Editing a nanobody against a (2Fe-2S)-binding protein

The target, an Actinomycetes (2Fe-2S)-binding protein or possibly one domain of it: MAHVLRQVTEDLILIAMGGRRVLAQADCPHRGGRLLFSHVNERTLRISCPLHLSSFDIVDGKVASGPACDPLRIHAVLPEEGELP

The starting nanobody: QVQLQESGGGLVQPGGSLRLSCAASGSISSLFGIGWYRQVPGKERELVATIFRGDVTYFADSARGRFTISRGNAKNTVYLQMNNLKPEDTAVYYCWSKRSVYSSDDTWGQGTQVTVSS

Predicted structure:
């Protein structure tokens, strides 16, 4: 199983796993933890911020667990195939 | 490596509109993304708008609702339409492209000045 976390710009992170590729805010909405260093769960499609363990669904950005109140902002969904050279 | 050349900058009154153009030296369809940054002197560049592969667009909060980004018919040009301009939009606007998500050598144009002033 493979996943990709890549910083695209200062404000955008690419999260690729489970056949999905999304561009999301790069900092956790709770207190700005850098999501580049997150743990991911490919089975649940969730990303977990390492600072306070807020976790988010990458499909819709909803808070899955932890102290965050605001969803993760998903800015874009990229086409599935072959976009990562 | 594609080369980028901006045009369309200038002086405009608050509330006005301006269209920036970015001409690329080759096809832009294979790039991961192409779009616009801006920079106010003494500050870091900030992303304004981008077209990503698959025609997926992104806008910074400061631009959303006021700016649009599009491809030209010739496929080698990208436009930034800026409406309802405000003095805080004053900056040098740079065309920018990212070849791939793994690339660290993004390509930049030379910049075009936009000044919003009464």
């Amino acid at each position: 199983m493979a996943h990709v976390l890549r910083q695209v710009t200062e404000d955008l992170i690419l999260i690729a796993m489970g056949g999905r590729r999304v561009l999301a805010q790069a900092d956790c909405p709770h207190r700005g933890g850098r999501l580049l260093f997150s743990h991911v769960n490919e089975r649940t499609l969730r990303i977990s911020c390492p600072l306070h363990l807020s976790s988010f669904d990458i499909v819709d950005g909803k808070v899955a667990s932890g102290p965050a109140c605001d969803p993760l902002r998903i800015h874009a969904v990229l086409p599935e195939e072959g976009e990562l050279p | 490596q594609v080369q980028l050349q901006e045009s369309g900058g200038g002086l405009v009154q608050p509330g006005g509109s301006l269209r920036l153009s970015c001409a690329a030296s080759g096809s832009i369809s294979s790039l991961f993304g192409i779009g616009w940054y801006r920079q106010v002197p003494g500050k870091e560049r900030e992303l304004v708008a981008t077209i990503f592969r698959g025609d997926v667009t992104y806008f910074a909060d400061s631009a959303r609702g006021r700016f649009t980004i599009s491809r030209g018919n010739a496929k080698n040009t990208v436009y930034l339409q800026m409406n309802n301009l405000k003095p805080e939009d004053t900056a040098v606007y740079y065309c920018w492209s990212k070849r791939s998500v793994y690339s660290s050598d993004d390509t930049w144009g030379q910049g075009t000045q936009v000044t919003v002033s009464s």

The site combines greasy strand residues of the target, including Val8, Leu12, Leu14, Leu23 and Leu78, with Pro85 at the chain's end. The binder's Phe32 in CDR1, Phe52, Val56 and Tyr58 in CDR2, and Val101 and Tyr102 in CDR3 lie against it. Both chains are numbered sequentially, without an antibody scheme.

Every structure and binding effect here is computed, not measured. Each mutant is made from the best design so far and compared with it. Edited residues are the binder's, and their contact partners are the target's.

Problem: What does Arg53His + Tyr58Ser do?

Solution: Predicted binding is improved, and both edits are kept. Arg53 only grazed the target, whereas His53 rests against Leu78 and Pro79. Position 58 trades aromatic contact with Leu12 and His75 for hydrogen bonds to Thr9 and Asp11. The binder also shifts, losing the salt bridge from its Asp61 to target Arg73. Neither edit can yet be credited alone.

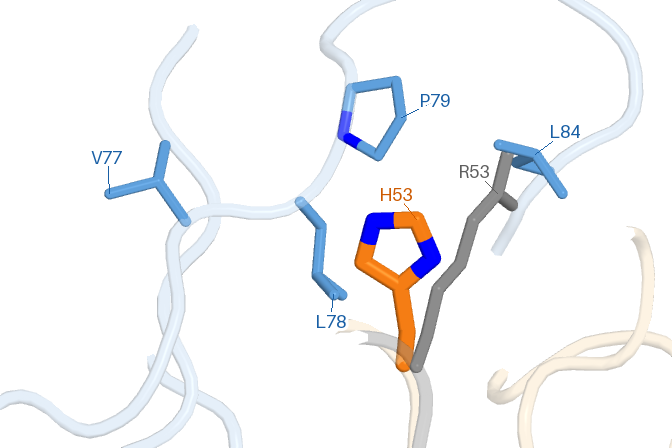
Arg53His near Val77, Leu78, Pro79 and Leu84, with the old side chain gray, the new one orange and target residues blue. The close-ups each come from a single predicted structure, whose polar contacts are dashed; a bond that most other predictions lack is treated as absent in the text.

Problem: How does His53Ile fare?

Solution: Predicted binding is much weaker, and the model cannot place the binder reliably. Isoleucine would seem to suit histidine's greasy neighbors, Leu78 and Pro79, so the contacts do not explain this failure.

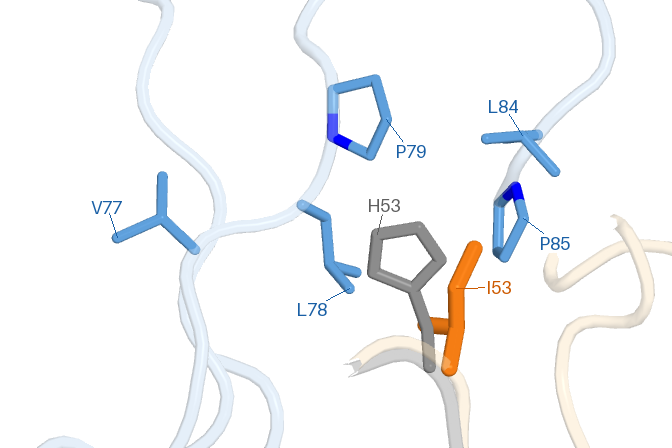
His53Ile laid onto the earlier pose, near target Leu78, Pro79 and Pro85.

Problem: What happens with Phe52Tyr?

Solution: The edit is predicted to be very damaging, leaving the binder's position uncertain. Phe52 sits against Val8, Thr9 and Leu12. Burying a hydroxyl is costly without a hydrogen-bond partner, and this mostly nonpolar patch may offer none within reach.

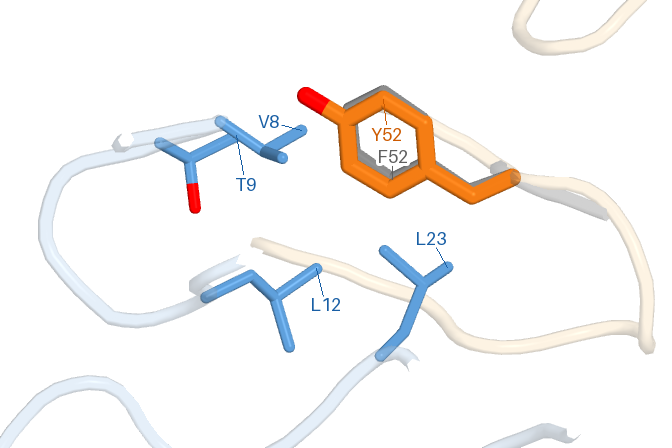
Phe52Tyr laid onto the earlier pose, among target Val8, Thr9, Leu12 and Leu23.

Problem: What about Ser58Asn + Tyr102Ser?

Solution: Predicted binding is reduced, with no dependable docking. Ser58 hydrogen-bonded to Thr9 and Asp11, while Tyr102 lay against Leu14 and Arg21 and made a backbone hydrogen bond to Arg6. Asparagine's longer reach or the loss of the ring could be responsible.

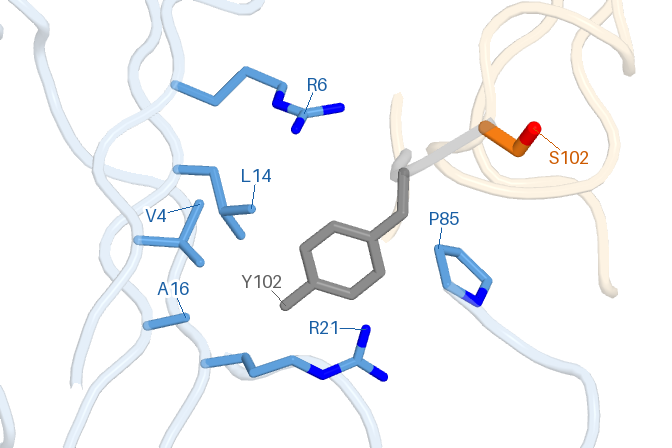
Tyr102Ser laid onto the earlier pose, near target Arg6, Leu14 and Arg21.

Problem: How does the interface respond to Thr57Ile + Ser58Arg + Tyr102Trp?

Solution: The modelled interface deteriorates sharply, and no clear arrangement emerges. Thr57 only brushed Leu12. Arginine may be too long to replace serine's hydrogen bonds to Thr9 and Asp11, but with the ring at 102 also enlarged, the blame cannot be assigned.

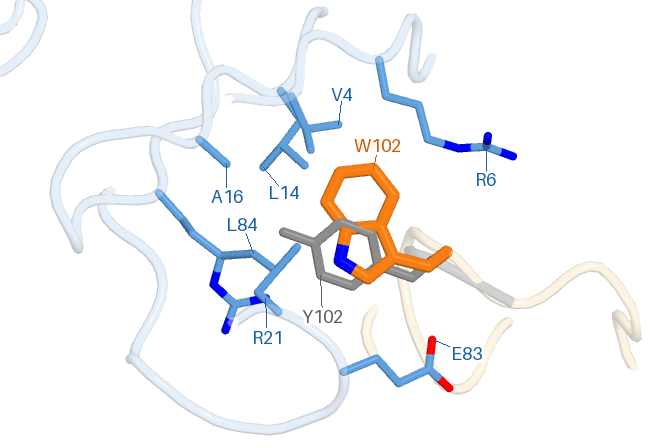
Tyr102Trp with target Val4, Arg6, Leu14, Arg21 and Leu84.

Problem: What is the effect of Tyr102Asp?

Solution: It is predicted to be very harmful, and the complex becomes uncertain. Aspartate might be expected to attract Arg6 or Arg21, but it cannot cover Leu14 as tyrosine did. A broad ring probably matters more here than a complementary charge.

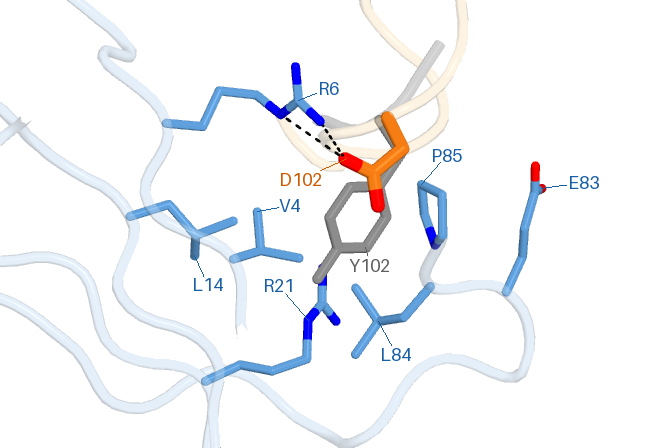
Tyr102Asp with target Arg6, Leu14 and Arg21.

Problem: What does Val56Ile do?

Solution: Predicted binding is greatly reduced, with no trustworthy placement. Val56 fits against Leu12, His75 and Ala76. Isoleucine keeps the same chemistry and adds just one carbon, which suggests there is little spare room in this pose.

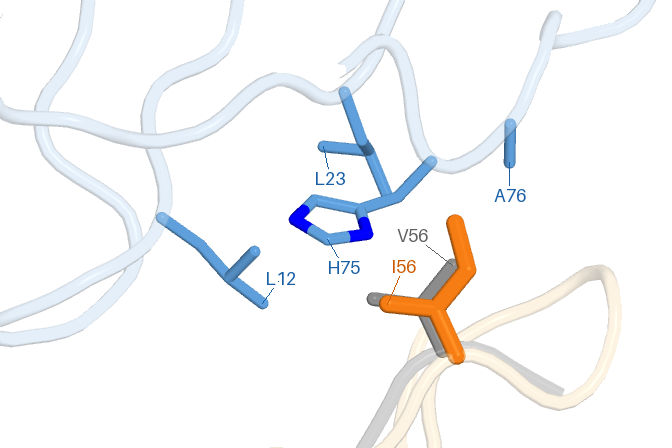
Val56Ile laid onto the earlier pose, near target Leu12, His75 and Ala76.

Problem: How does Ser29Phe + Phe32Tyr fare?

Solution: The pair is predicted to be very damaging, and the binder finds no settled position. Ser29 had no lasting contact, whereas Phe32 nestled among Val8, Leu23, Leu78 and Pro85. A hydroxyl in that greasy hollow is the likelier culprit, though this mutant does not isolate it.

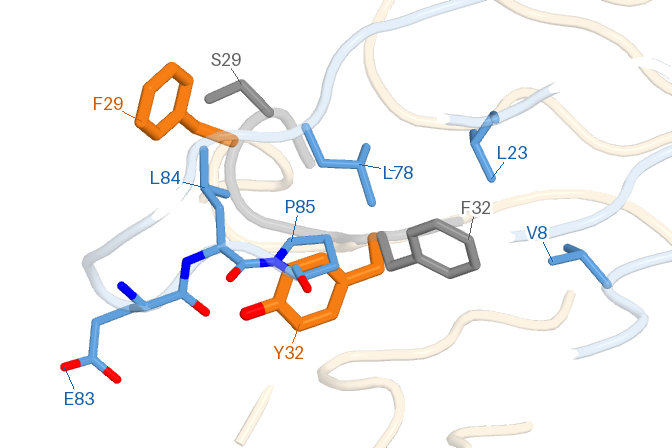
Phe32Tyr and Ser29Phe laid onto the earlier pose, with target Val8, Leu23, Leu78 and Pro85.

Problem: What happens with His53Arg + Asp55Gly + Ser58Tyr?

Solution: Predicted binding is far weaker, and the docking is unreliable. The mutant gives up histidine's contact with Leu78 and Pro79, along with serine's hydrogen bonds. It amounts to the starting design plus Asp55Gly. Asp55 has no steady target partner, so glycine may act indirectly by loosening CDR2.

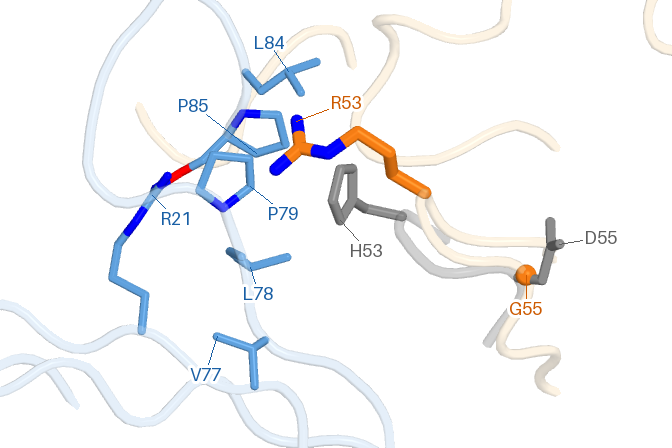
His53Arg and Asp55Gly laid onto the earlier pose, with target Leu78, Pro79 and Pro85.

Problem: What about Phe32Trp?

Solution: The modelled interface deteriorates badly, leaving no convincing complex. Tryptophan is bulkier than phenylalanine and carries a polar NH. The hollow formed by Val8, Leu23, Leu78 and Pro85 may accommodate neither feature.

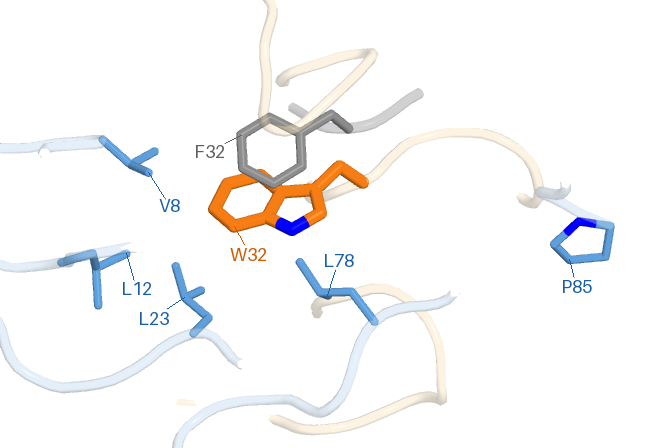
Phe32Trp among target Val8, Leu23, Leu78 and Pro85.

Problem: What is the effect of Ser58Tyr?

Solution: Predicted binding is stronger, and the edit is carried forward. The hydrogen bonds to Thr9 and Asp11 give way to a ring against Leu12 and His75, apparently a better bargain. As the binder shifts, its Phe52 regains Leu23 while Phe32 loses it, and His53 leaves Leu78 for Leu84 and Pro85. Only Arg53His now separates this design from the start, so that edit is predicted to be helpful by itself.

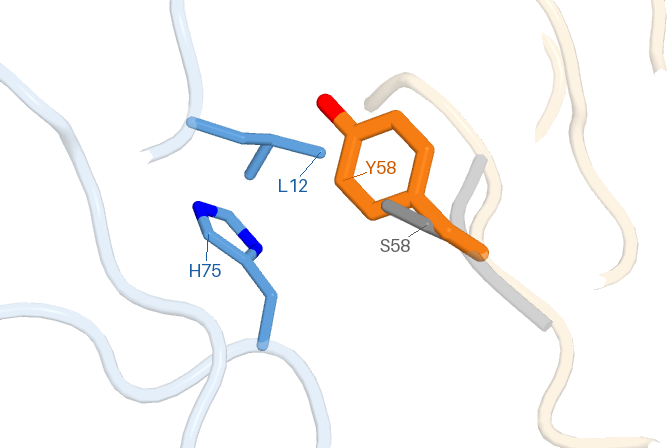
Ser58Tyr beside target Leu12 and His75, with the old binder laid onto the new pose.

Problem: How does Phe32Tyr fare alone?

Solution: It is predicted to be very harmful, with the binder's placement in doubt. Phe32 now touches Val8, Leu78 and Pro85, all nonpolar. Together with the tryptophan result, this suggests that the hollow takes extra bulk or polarity poorly.

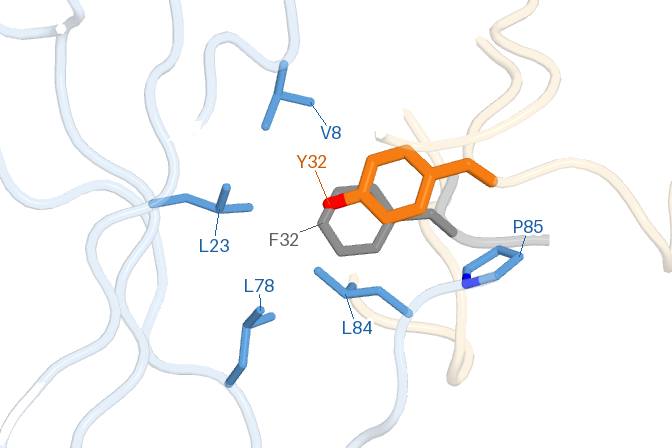
Phe32Tyr among target Val8, Leu23, Leu78 and Pro85.

Problem: What does Leu31Gly + Lys98Arg + Arg99Leu do?

Solution: Predicted binding falls steeply, and no reliable complex forms. Leu31 and Arg99 only skimmed Pro85, while Lys98 leaned on Val8. Arginine's broad tip might fit poorly there, or the other edits might reshape the loops. The contacts cannot decide.

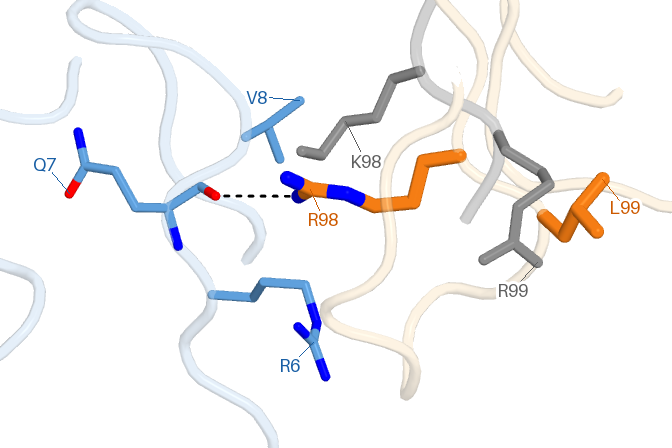
Lys98Arg and Arg99Leu, with target Arg6, Gln7 and Val8.

Problem: What happens with Leu31Gln + Tyr58Arg + Ser100Lys?

Solution: The combination is predicted to be very damaging, and the pose is left unresolved. Leu31 had little contact to lose, but Tyr58 covered Leu12 and His75, and Ser100 hydrogen-bonded to the backbone of Pro85. Long, positively charged side chains are plausibly poor substitutes in both roles.

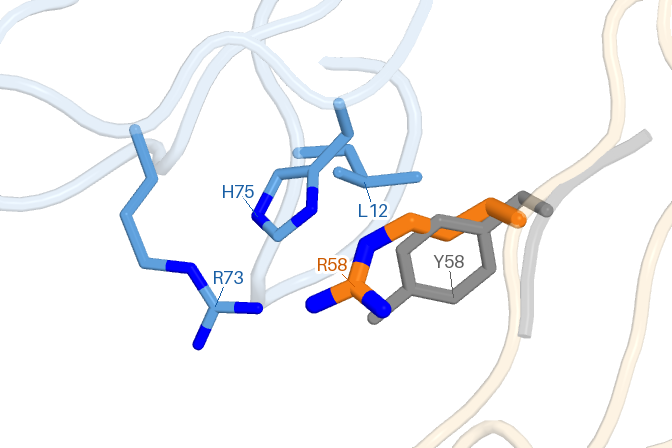
Tyr58Arg laid onto the earlier pose, near target Leu12, Arg73 and His75.

Problem: What about Tyr58His + Val101Glu?

Solution: Predicted binding is much weaker, without a credible docking. Histidine offers Leu12 and His75 a smaller, more polar ring. Val101 lay against Arg6, Leu14 and Leu84, its backbone hydrogen-bonded to that of Pro85, so glutamate would bring a charge next to two leucines. Either change could hurt.

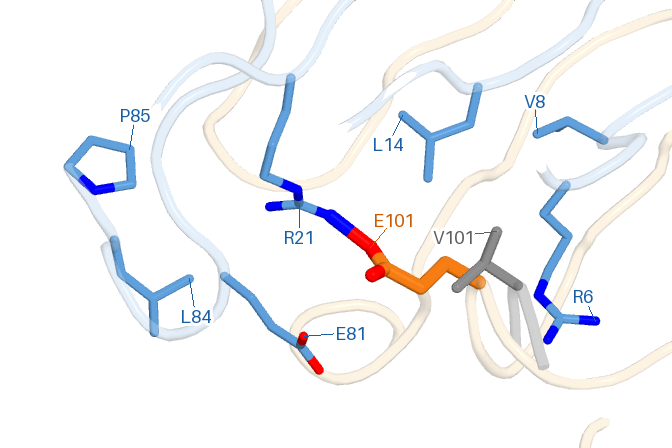
Val101Glu with target Arg6, Leu14, Leu84 and Pro85.

Problem: How does the interface respond to Val56Arg + Arg99Thr?

Solution: The modelled interface deteriorates severely, and the binder's position is unclear. Val56 rests on Leu78 in the best design so far, while Arg99 hardly reaches Pro85. As with isoleucine earlier, a larger residue at 56 may not fit, although Thr99 could contribute.

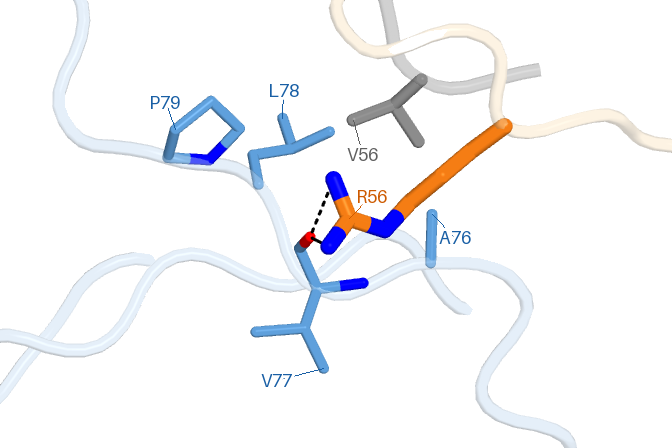
Val56Arg near target Ala76, Val77, Leu78 and Pro79.

Problem: What is the effect of Ser30Asn?

Solution: Predicted binding is essentially unchanged, and the edit is not kept. Both side chains make only glancing contact with Pro85, so swapping one small polar residue for another at this margin seems to matter little.

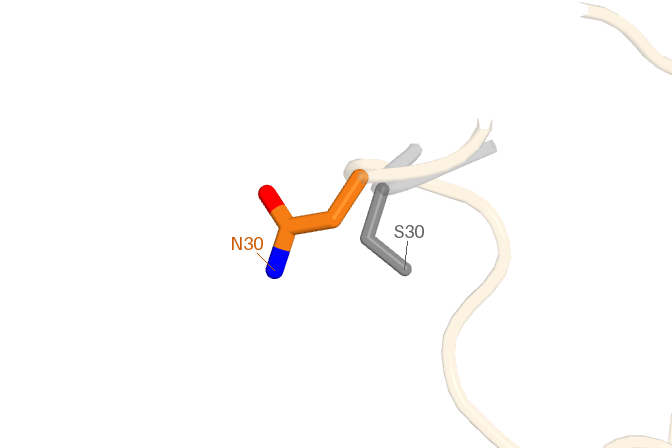
Ser30Asn, with no target residue close enough to be drawn.

Problem: How does Tyr58Arg + Ser100Asn fare?

Solution: Predicted binding is strongly reduced, with no firm placement. The edits replace the ring on Leu12 and His75 and the hydroxyl that bonds to Pro85. Every mutant with Arg58 has fared badly, perhaps because of the target's nearby Arg73, but it has never been tested alone.

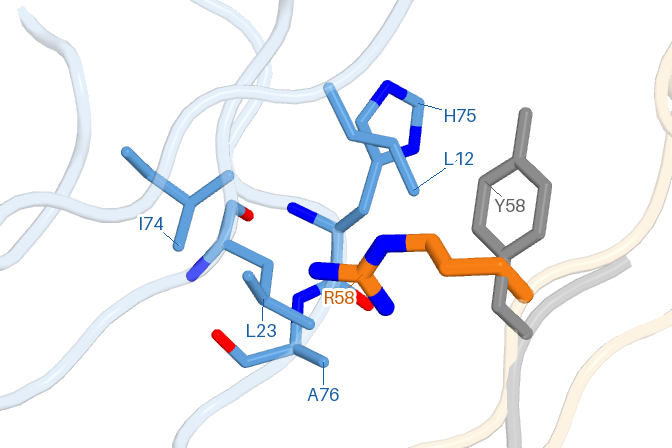
Tyr58Arg laid onto the earlier pose, near target Leu12, Leu23 and His75.

Problem: What does His53Ile + Ser100Thr + Tyr102Trp do?

Solution: Predicted binding is improved, and all three edits are kept. Ile53 contacts Leu78 and Pro85, where histidine touched Leu84 and Pro85. Thr100 preserves the hydrogen bond to Pro85's backbone. Tyr102 had only fleeting contacts in this pose, whereas Trp102 spreads over Val4, Arg6 and Leu84 and hydrogen-bonds to Leu84's backbone.

Those new contacts make tryptophan a tempting explanation, but no mutant isolates it. Ile53 and Trp102 both appeared in earlier failures that lacked Tyr58, so their value probably depends on the surrounding residues and pose.

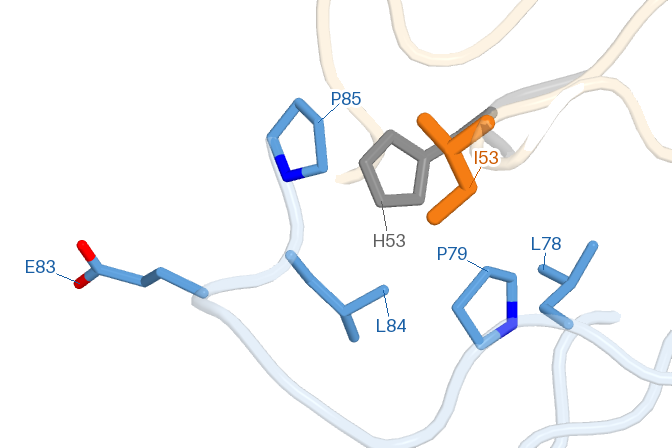
His53Ile near target Leu78, Pro79, Leu84 and Pro85.

This mutant is the best design overall: QVQLQESGGGLVQPGGSLRLSCAASGSISSLFGIGWYRQVPGKERELVATIFIGDVTYFADSARGRFTISRGNAKNTVYLQMNNLKPEDTAVYYCWSKRTVWSSDDTWGQGTQVTVSS

It differs from the start by Arg53Ile + Ser100Thr + Tyr102Trp. Its predicted binding is far stronger, and its interface is modelled with confidence.

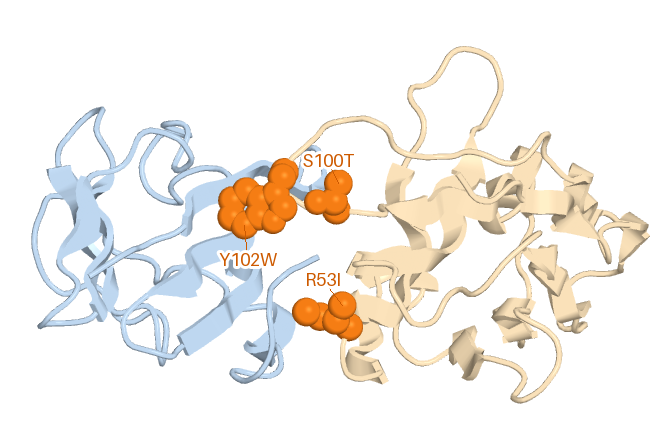
The final complex, with the target pale blue, the binder pale orange and the side chains that differ from the start as orange spheres.

For this target, the predictions favor a closely fitted, largely nonpolar binder surface. Phenylalanine suits position 32, against Val8, Leu78 and Pro85, and position 52, against Val8, Leu12 and Leu23. A compact valine suits 56, and tyrosine suits 58, over Leu12 and His75. In CDR3, the favored design has a small hydroxyl side chain at 100 and valine at 101, both hydrogen-bonding to Pro85, and a large aromatic at 102. Isoleucine works at 53 alongside Tyr58, Thr100 and Trp102. Binder Leu47, Trp96 and Lys98 add contacts with Thr9 and Val8, and Asp61 forms a salt bridge with target Arg73.

The predictions argue against hydroxyls on the rings at 32 and 52, extra bulk at 32 or 56, and aspartate at 102. Charged residues at 56, 58, 100 and 101 also look unpromising, though they were only tried alongside other edits.